Q: An aspartate on a loop of riboflavin synthase from Ichthyocystis offers a negative charge to a designed nanobody. The target sequence is: MFTGIISGVGRVISVCPKSSGASVFVELCRDRSSGFDLSLVSVGDSVCVSGVCLTVVSVTDAGCGFDVSAETLSCTCLLDVTGALVNLETSLRPSSLVGGHFVYGHVDCVGKIVVWRSVCDSQEMVVSIPPLFAPYIARKCSIAVDGISLTVNGVEDGVEDVRFSVNLIPHTLSHTTSSNFDLSTSVNVEVDMMARYASRCAEVFLNCSRNNGV

The nanobody binder starts as: QVQLQESGGGLVQAGESLRLSCAASGGTSSTSAMGWFRQAPGKEREFVASIKLSSGFTYAMDFVKGRFTISRDNSKNTLYLQMNSLKPEDTAVYYCAAQRLILGLPKEEYYDYWGQGTQVTVSS

In silico complex, binder last:
Amino acid sequence: MFTGIISGVGRVISVCPKSSGASVFVELCRDRSSGFDLSLVSVGDSVCVSGVCLTVVSVTDAGCGFDVSAETLSCTCLLDVTGALVNLETSLRPSSLVGGHFVYGHVDCVGKIVVWRSVCDSQEMVVSIPPLFAPYIARKCSIAVDGISLTVNGVEDGVEDVRFSVNLIPHTLSHTTSSNFDLSTSVNVEVDMMARYASRCAEVFLNCSRNNGV
Amino acid sequence: QVQLQESGGGLVQAGESLRLSCAASGGTSSTSAMGWFRQAPGKEREFVASIKLSSGFTYAMDFVKGRFTISRDNSKNTLYLQMNSLKPEDTAVYYCAAQRLILGLPKEEYYDYWGQGTQVTVSS
């Protein structure tokens, strides 16, 4: 369980294919990882890597190694790309502050950035995702993009996609991989668990109302 | 609009090999993954294998593992399926398909673009 408040930035430095998945090593970017202490990371710990919850299988003075399943690699981006920058967050402790929202590290889909522009001191980002996720996206809801907890400012439903807009403040840009985003960048997206439950409850209610109102 | 055209199908004897090709054109920069499906007579279409375009990572179903290899030529925008040690059970129409956005494997409803298919027949 994570918060979507990024503690460090790393780089995928090796991806070694296996019969079922890959071994991935992520090296810390020391200048951008002041909140991520490798001395506190042990084999068996959970780390969120750009929105993907992974189990640490090795630790060095430079970074962490992970075994990533074929299913995870097929459903996400970044982890199978040598040289990719990734966001890092260690799992919650009982005393941790939840500055974002609850993030499970279970990526729902890969989205693409379709708008990336300066708005005063911040950046407006619009992300395109598959239209089947439209029921889980609402104005003012939380969403995780590459593991970053963000607030949805607008939603546009389309036939081929749903698009949501977020605003990235200077602190987020300087402390995450988001400073390296551009048009057509692929990002890992996780919808809020609360939105899933709310959408499921509304779906059941509407089906009962249609049946009762026939 | 992404357009996909399969070729390389035909009639072969059991134990032989075939290589299927799928030429992709028309806005392929919006495509994140490609794959192969097959449909045997009287059966539902089933996933065979896929490849991510950004990384080259491949995934294949167990029933073809070790026999079929998916690959891609980035310079020609062409997807391949190398089919070795063919069995009569591999007889099907083979379809090339592409995803705009990655959703996971192996469901046909997650693929946005489809080719017309190419027939592969394996005689005993």

How do they meet?

A: Every structure and outcome here is a computed prediction, and none is a measurement. Numbering is sequential along each chain, with no antibody scheme.

In the binder's CDR2 loop, Lys52 and Ser55 reach that aspartate, target Asp80, while Phe57 and Tyr59 rest against a target helix. In CDR3, Arg100 meets target Glu160, and Leu101, Ile102, Leu103 and Tyr110 cover a nonpolar patch formed by target Val110, Ile129, Pro130 and Leu132. This is the first working design, and each variant edits the best binder so far.

Q: What is the expected effect of p.Lys52Ile + p.Leu105Arg?

A: It is expected to diminish binding. Binder Lys52 forms a salt bridge with target Asp80, hydrogen-bonds to the backbone of target Leu73 and Thr76, and lies against target Ser74, which binder Leu105 only grazes. The variant has no reliable pose, and either edit could be responsible. Neither is kept.

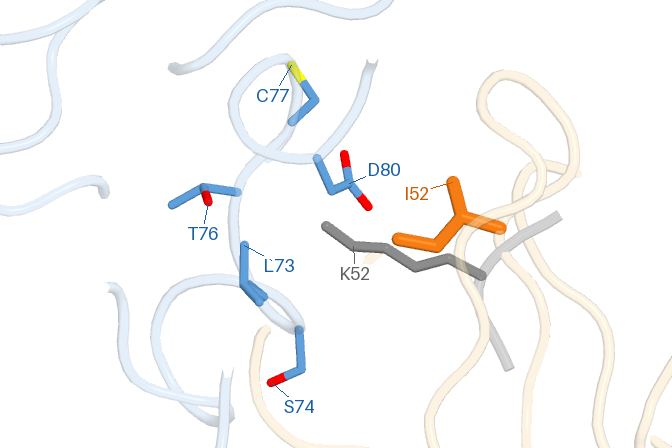
The p.Lys52Ile edit, with the old side chain gray, the new one orange, and target Leu73, Ser74, Thr76 and Asp80 blue. Throughout, dashed lines are the polar contacts of just the one model drawn; the text counts only contacts that most of the models share.

Q: Does p.Ser32Gln + p.Gly104Val make a weaker binder?

A: Not weaker, just about equivalent in the prediction. Binder Ser32 brushes target Lys112, and binder Gly104 skims target Ser74 and Cys75, so there may be little to lose. The new side chains cannot be placed with confidence, and the working design stands.

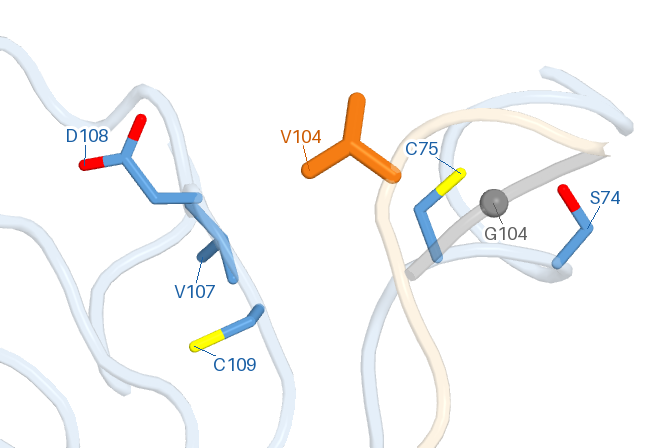
The p.Gly104Val edit beside target Ser74, Cys75 and Cys109.

Q: Which way does affinity move with p.Ser30Leu + p.Arg100Leu?

A: Downward, as modelled, so both edits are dropped. Binder Ser30 hardly reaches target Lys112, whereas binder Arg100 hydrogen-bonds to the backbone of target Glu160. A leucine side chain cannot donate such a bond, a plausible cause, though the edits come together and the pose is uncertain.

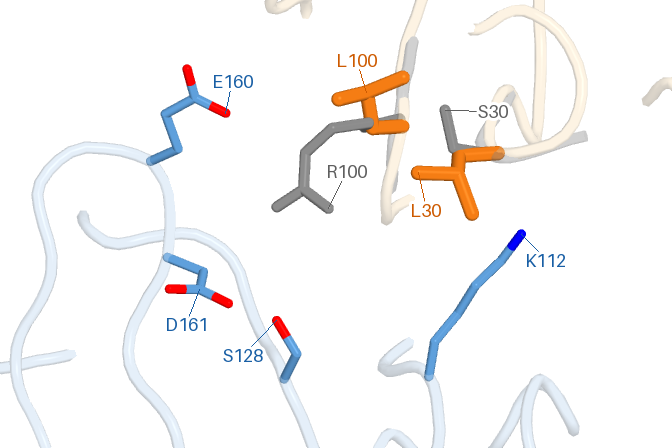
The p.Ser30Leu + p.Arg100Leu edits with target Lys112, Ser128, Glu160 and Asp161.

Q: Could p.Lys52Ser + p.Arg100Tyr boost binding?

A: No, it is predicted to reduce binding and is set aside. Two positive side chains disappear, one facing target Asp80 and the other target Glu160. Serine is short and tyrosine uncharged, so both may suit these acidic spots poorly, but no dependable pose shows what they do.

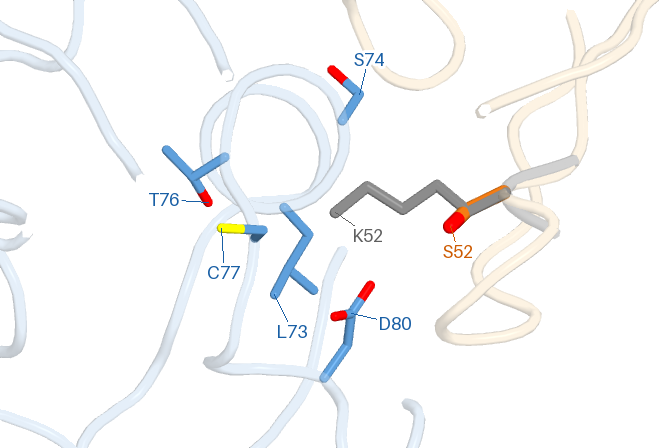
The p.Lys52Ser edit, laid onto the earlier design's pose, near target Leu73, Thr76 and Asp80.

Q: Does p.Arg100Asp + p.Ile102Val give stronger binding than the working design?

A: No, computed binding weakens, and neither edit stays. Aspartate could be repelled by target Glu160, while valine trims a carbon from binder Ile102, which rests on target Val110. With the variant's placement unresolved, both explanations remain inferences.

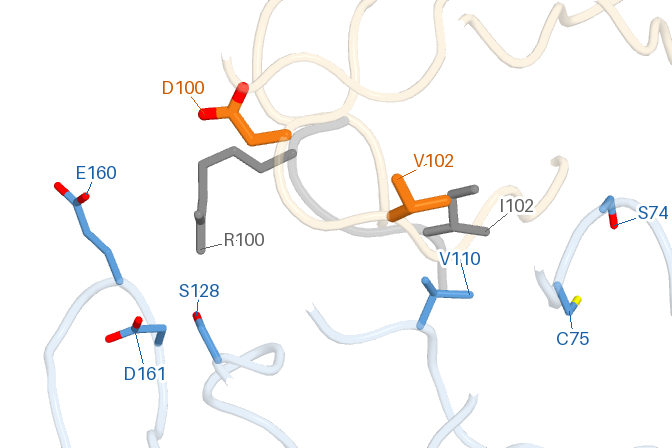
The p.Arg100Asp + p.Ile102Val edits with target Val110, Glu160 and Asp161.

Q: Does p.Ser29Ala + p.Leu101Ile hurt binding?

A: No, it is predicted to be essentially neutral. Binder position 29 makes no steady contact either way, and Ile101 covers target Ile129 and Pro130 as leucine does, suggesting that either hydrophobic shape fits. Binder Phe57 gains contact with target Ser74, and binder Leu103 with target Cys109, without evident benefit. The working design is unchanged.

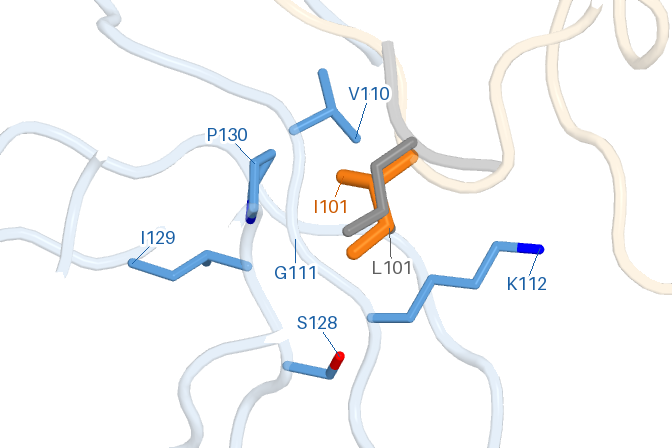
The p.Leu101Ile edit beside target Val110, Ile129 and Pro130.

Q: What should p.Lys52Gln do on its own?

A: It is expected to diminish binding and is not kept. This single edit isolates the lysine's contribution. Glutamine can donate hydrogen bonds, but it is shorter and cannot form the salt bridge to target Asp80. Polarity alone seems insufficient, although the new pose is unclear.

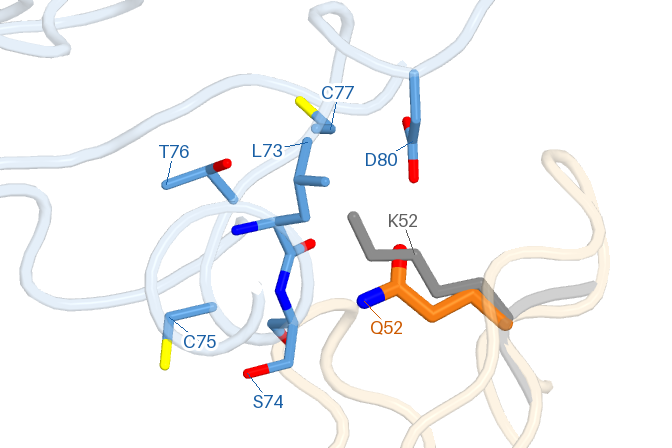
The p.Lys52Gln edit, overlaid on the earlier design's pose, with target Leu73, Thr76 and Asp80.

Q: Is the binder weaker with p.Lys52Phe?

A: Yes, it is a weaker binder in the prediction, so lysine stays. No trustworthy pose emerges, but an aromatic ring offers neither a charge for target Asp80 nor donors for the nearby backbone. Hydrophobic bulk apparently cannot replace them.

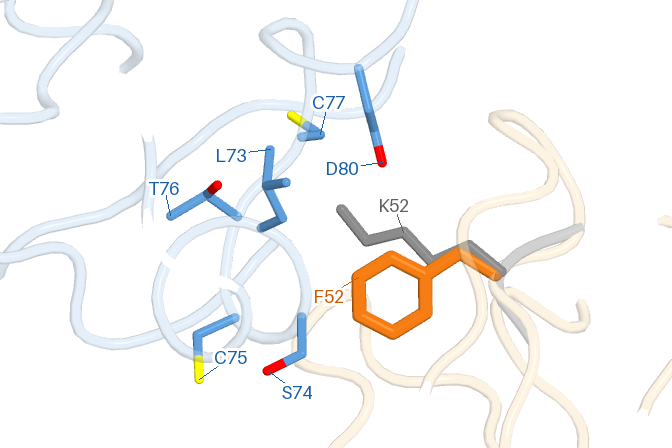
The p.Lys52Phe edit, placed on the earlier design's pose, among target Leu73, Ser74, Thr76 and Asp80.

Q: Where does affinity go with p.Ser55Asn + p.Leu101Ser?

A: Predicted affinity goes down, and the pair is discarded. Binder Ser55 hydrogen-bonds to target Asp80, and binder Leu101 covers target Ile129 and Pro130. A small, polar serine would probably cover that patch poorly, but the asparagine may also contribute, and neither can be positioned reliably.

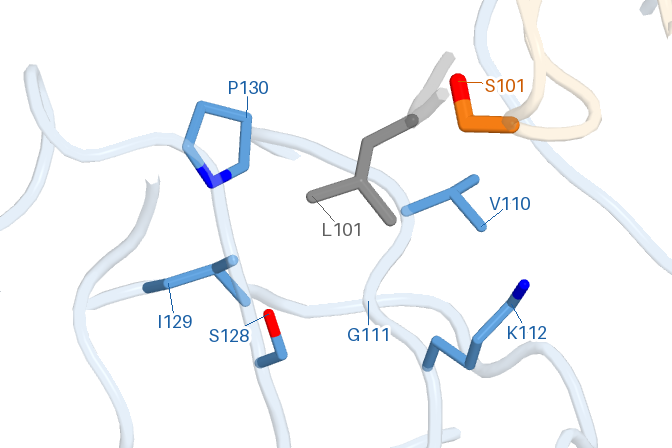
The p.Leu101Ser edit near target Val110, Ile129 and Pro130.

Q: Could p.Gly104Glu + p.Pro106Phe strengthen binding?

A: Yes, it is predicted to boost binding greatly, and this becomes the working design. Binder Glu104 only skims target Ser74 and Cys75, as glycine does. Binder Phe106 grazes target Ser74, whereas proline has no steady contact. Elsewhere, binder Leu103 gains target Cys109, and binder Lys52 stops resting on target Ser74.

These small shifts do not explain so large a gain. Replacing flexible glycine and constrained proline may change the shapes CDR3 prefers, but neither edit can take the credit alone.

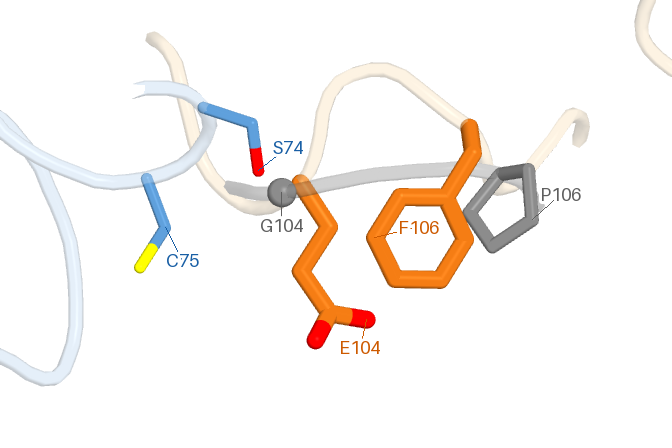
The p.Gly104Glu + p.Pro106Phe edits beside target Ser74 and Cys75.

Q: Does p.Lys52Glu + p.Tyr59Asn bind more strongly than that new working design?

A: No, modelled binding weakens sharply, and both edits are rejected. Glutamate reverses the charge facing target Asp80 and cannot donate lysine's bonds to the target backbone. Asparagine removes the ring lying against target Ala70. Repulsion is a reasonable suspect, though there is no credible pose to inspect.

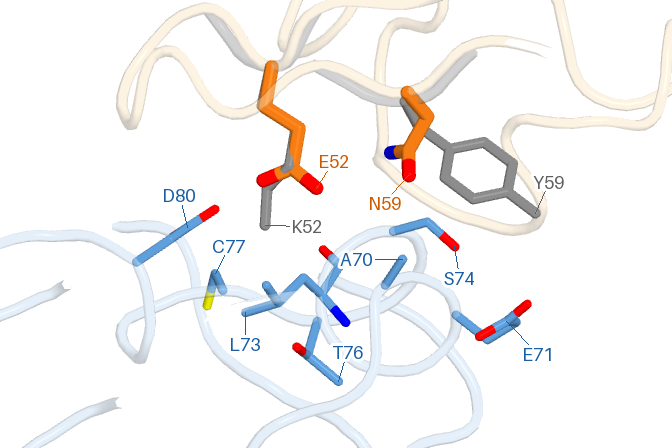
The p.Lys52Glu + p.Tyr59Asn edits, laid onto the earlier design's pose, with target Ala70, Leu73 and Asp80.

Q: Does binding suffer with p.Phe57Ile?

A: No, the edit is predicted to help a great deal, and it is carried forward. In the working design, binder Phe57 by now lies against target Pro17 and Asp80; isoleucine keeps only the latter contact. Binder Tyr59 shifts from target Ala70 to target Leu73 and gains a hydrogen bond to target Asp80, while binder Arg100 gains a salt bridge with target Glu160.

Two hydrogen bonds go, from binder Ser55 to target Asp80 and from binder Lys65 to the backbone of target Ser19. The smaller side chain may let its neighbors settle more favorably.

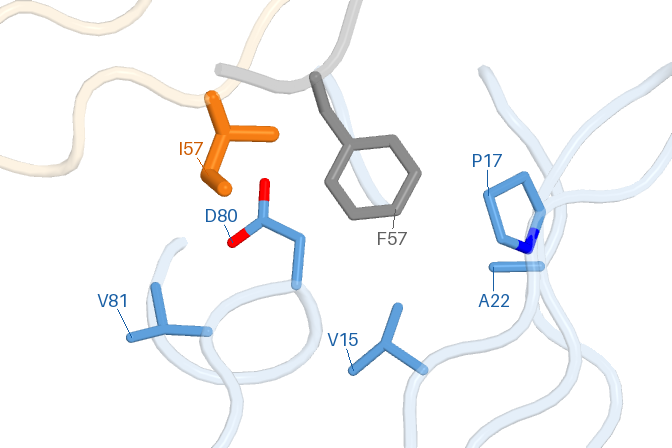
The p.Phe57Ile edit with target Pro17, Asp80 and Val81.

Q: What effect is expected from p.Ile57Ser + p.Leu103Ile?

A: It is expected to enhance binding, and both edits join the working design. Binder Ser57 stays against target Asp80 and adds hydrogen bonds to its side chain and backbone. Binder Ile103 keeps leucine's contacts with target Pro130 and Phe133 but gives up target Leu132. Binder Lys52 now also presses against target Asp80, and binder Lys65 regains its bond to target Ser19. A small hydroxyl side chain plausibly suits the aspartate better than a hydrocarbon, though the gain belongs to the pair.

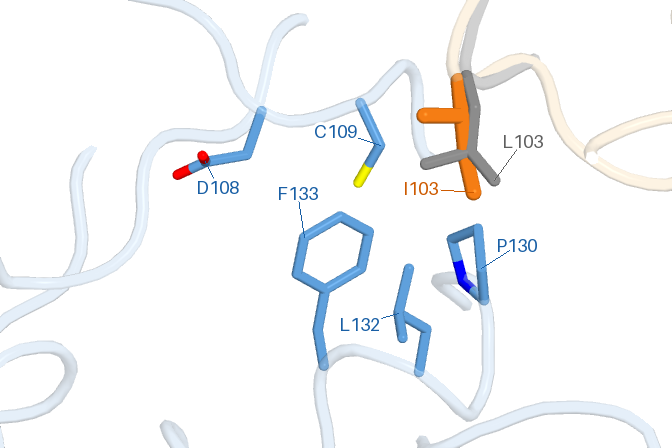
The p.Leu103Ile edit near target Pro130, Leu132 and Phe133.

Q: Does p.Ser29Tyr weaken the binder?

A: No, it is modelled as roughly equivalent and is not adopted. Serine and tyrosine both merely brush target Lys112, so the larger ring seems to find nothing useful at this edge.

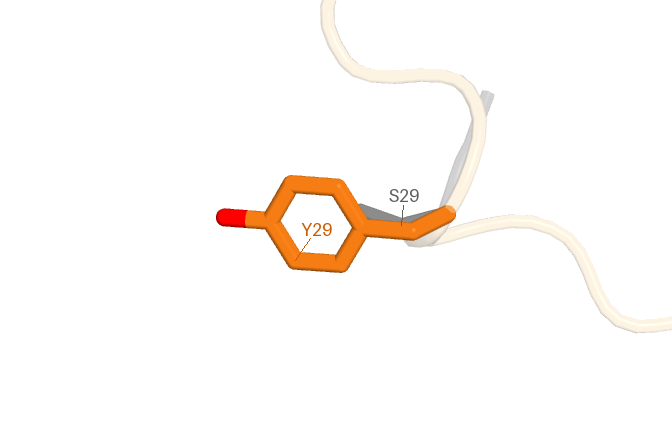
The p.Ser29Tyr edit, with no target residue close enough to be drawn.

Q: In which direction does p.Arg100Asn + p.Ile103Leu move affinity?

A: Downward, by prediction, so the working design holds. Binder Arg100 lies along target Glu160, making a salt bridge and a hydrogen bond to its backbone; the shorter, neutral asparagine scarcely reaches it. Binder Leu103 recovers target Leu132, while binder Lys52 loses its close packing with target Asp80. Losing arginine's interactions is a likely cause, but the reversal at 103 could contribute.

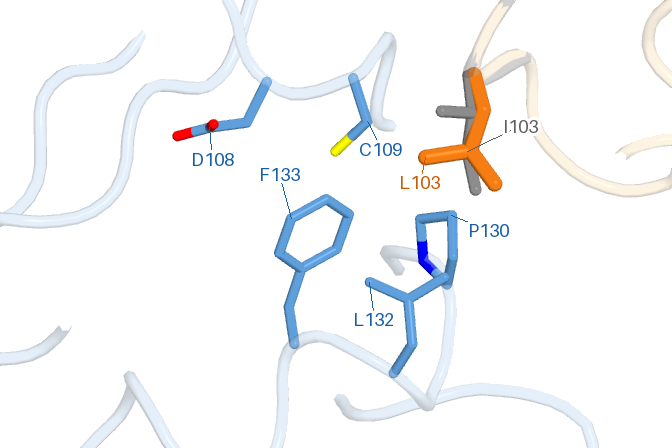
The p.Ile103Leu edit beside target Pro130, Leu132 and Phe133.

Q: Might p.Arg100Met + p.Leu105Pro boost binding?

A: No, it is predicted to reduce binding severely, and neither edit is retained. Methionine abandons target Glu160 and only grazes target Lys112. Proline still touches target Ser74, but the backbone-to-backbone hydrogen bond that binder Leu105 makes there is gone, consistent with proline's missing amide hydrogen.

CDR2 shifts too. Binder Lys52 loses its packing against target Asp80, and binder Ser57 its bond to that residue's backbone, although binder Ser55 gains a bond to the aspartate. Binder Tyr59 trades target Leu73 for target Ala70 and Ser74.

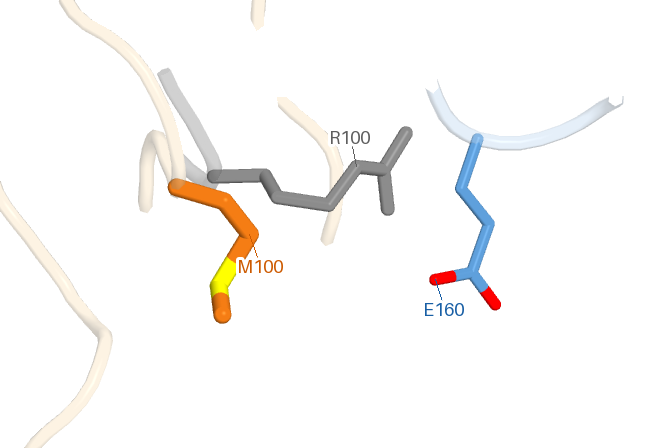
The p.Arg100Met edit with target Glu160.

Q: Does p.Tyr59Phe + p.Leu101Phe bring stronger binding?

A: No, predicted binding about matches the working design, which stays. Lacking a hydroxyl, binder Phe59 loses the bond to target Asp80, but keeps target Leu73 and adds target Ser74. Binder Phe101 still covers target Ile129 and Pro130 and extends to target Ser128 and Asp161.

Binder Ser55 gains a bond to target Asp80, and binder Ile102 reaches target Cys75. Against that, target Asp80 loses packing from binder Lys52 and its backbone bond with binder Ser57, and binder Leu105 loses its backbone bond to target Ser74. Added packing may offset the lost bonds.

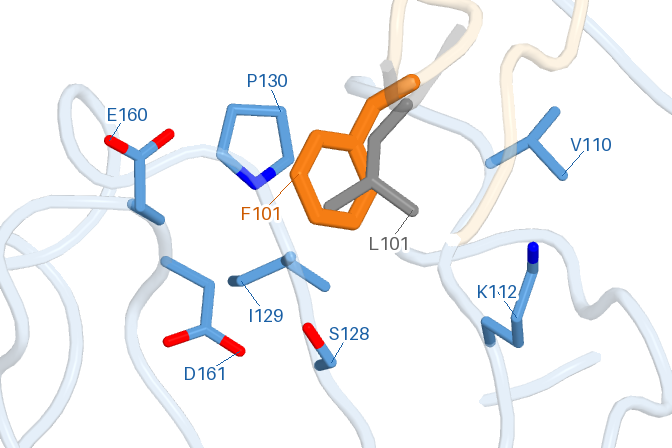
The p.Leu101Phe edit among target Ser128, Ile129, Pro130 and Asp161.

Q: Which design is best overall?

A: The one carrying p.Phe57Ser + p.Leu103Ile + p.Gly104Glu + p.Pro106Phe. It is predicted to bind far better than the start, with a confidently modelled interface. Its sequence is: QVQLQESGGGLVQAGESLRLSCAASGGTSSTSAMGWFRQAPGKEREFVASIKLSSGSTYAMDFVKGRFTISRDNSKNTLYLQMNSLKPEDTAVYYCAAQRLIIELFKEEYYDYWGQGTQVTVSS

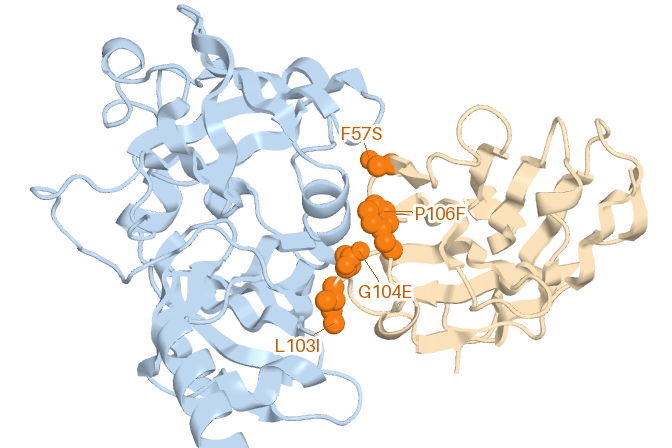
The whole final complex, with the target pale blue, the binder pale orange, and side chains that differ from the start as orange spheres.

Q: What does this target want from a binder?

A: Around target Asp80, the predictions favor a positive charge and hydrogen-bond donors: lysine at binder position 52, a small residue such as serine at 57, and tyrosine at 59, though phenylalanine there is tolerated in one pairing. Opposite target Glu160 they favor binder Arg100. Every variant replacing it fares worse, although each carries a second edit.

They also favor hydrophobic side chains at binder positions 101 to 103, over target Val110, Ile129, Pro130 and Phe133, with backbone bonds from binder Ile102 to target Val110 and from binder Leu105 to target Ser74. Binder Glu104 and Phe106 are favored together; in the final model, the first rests on target Cys75 and the second on target Ala70, Glu71 and Ser74.

The predictions argue against replacing binder Lys52 or keeping a bulky phenylalanine at 57. More tentatively, since the evidence comes from paired edits, they disfavor serine at binder position 101 and proline at 105.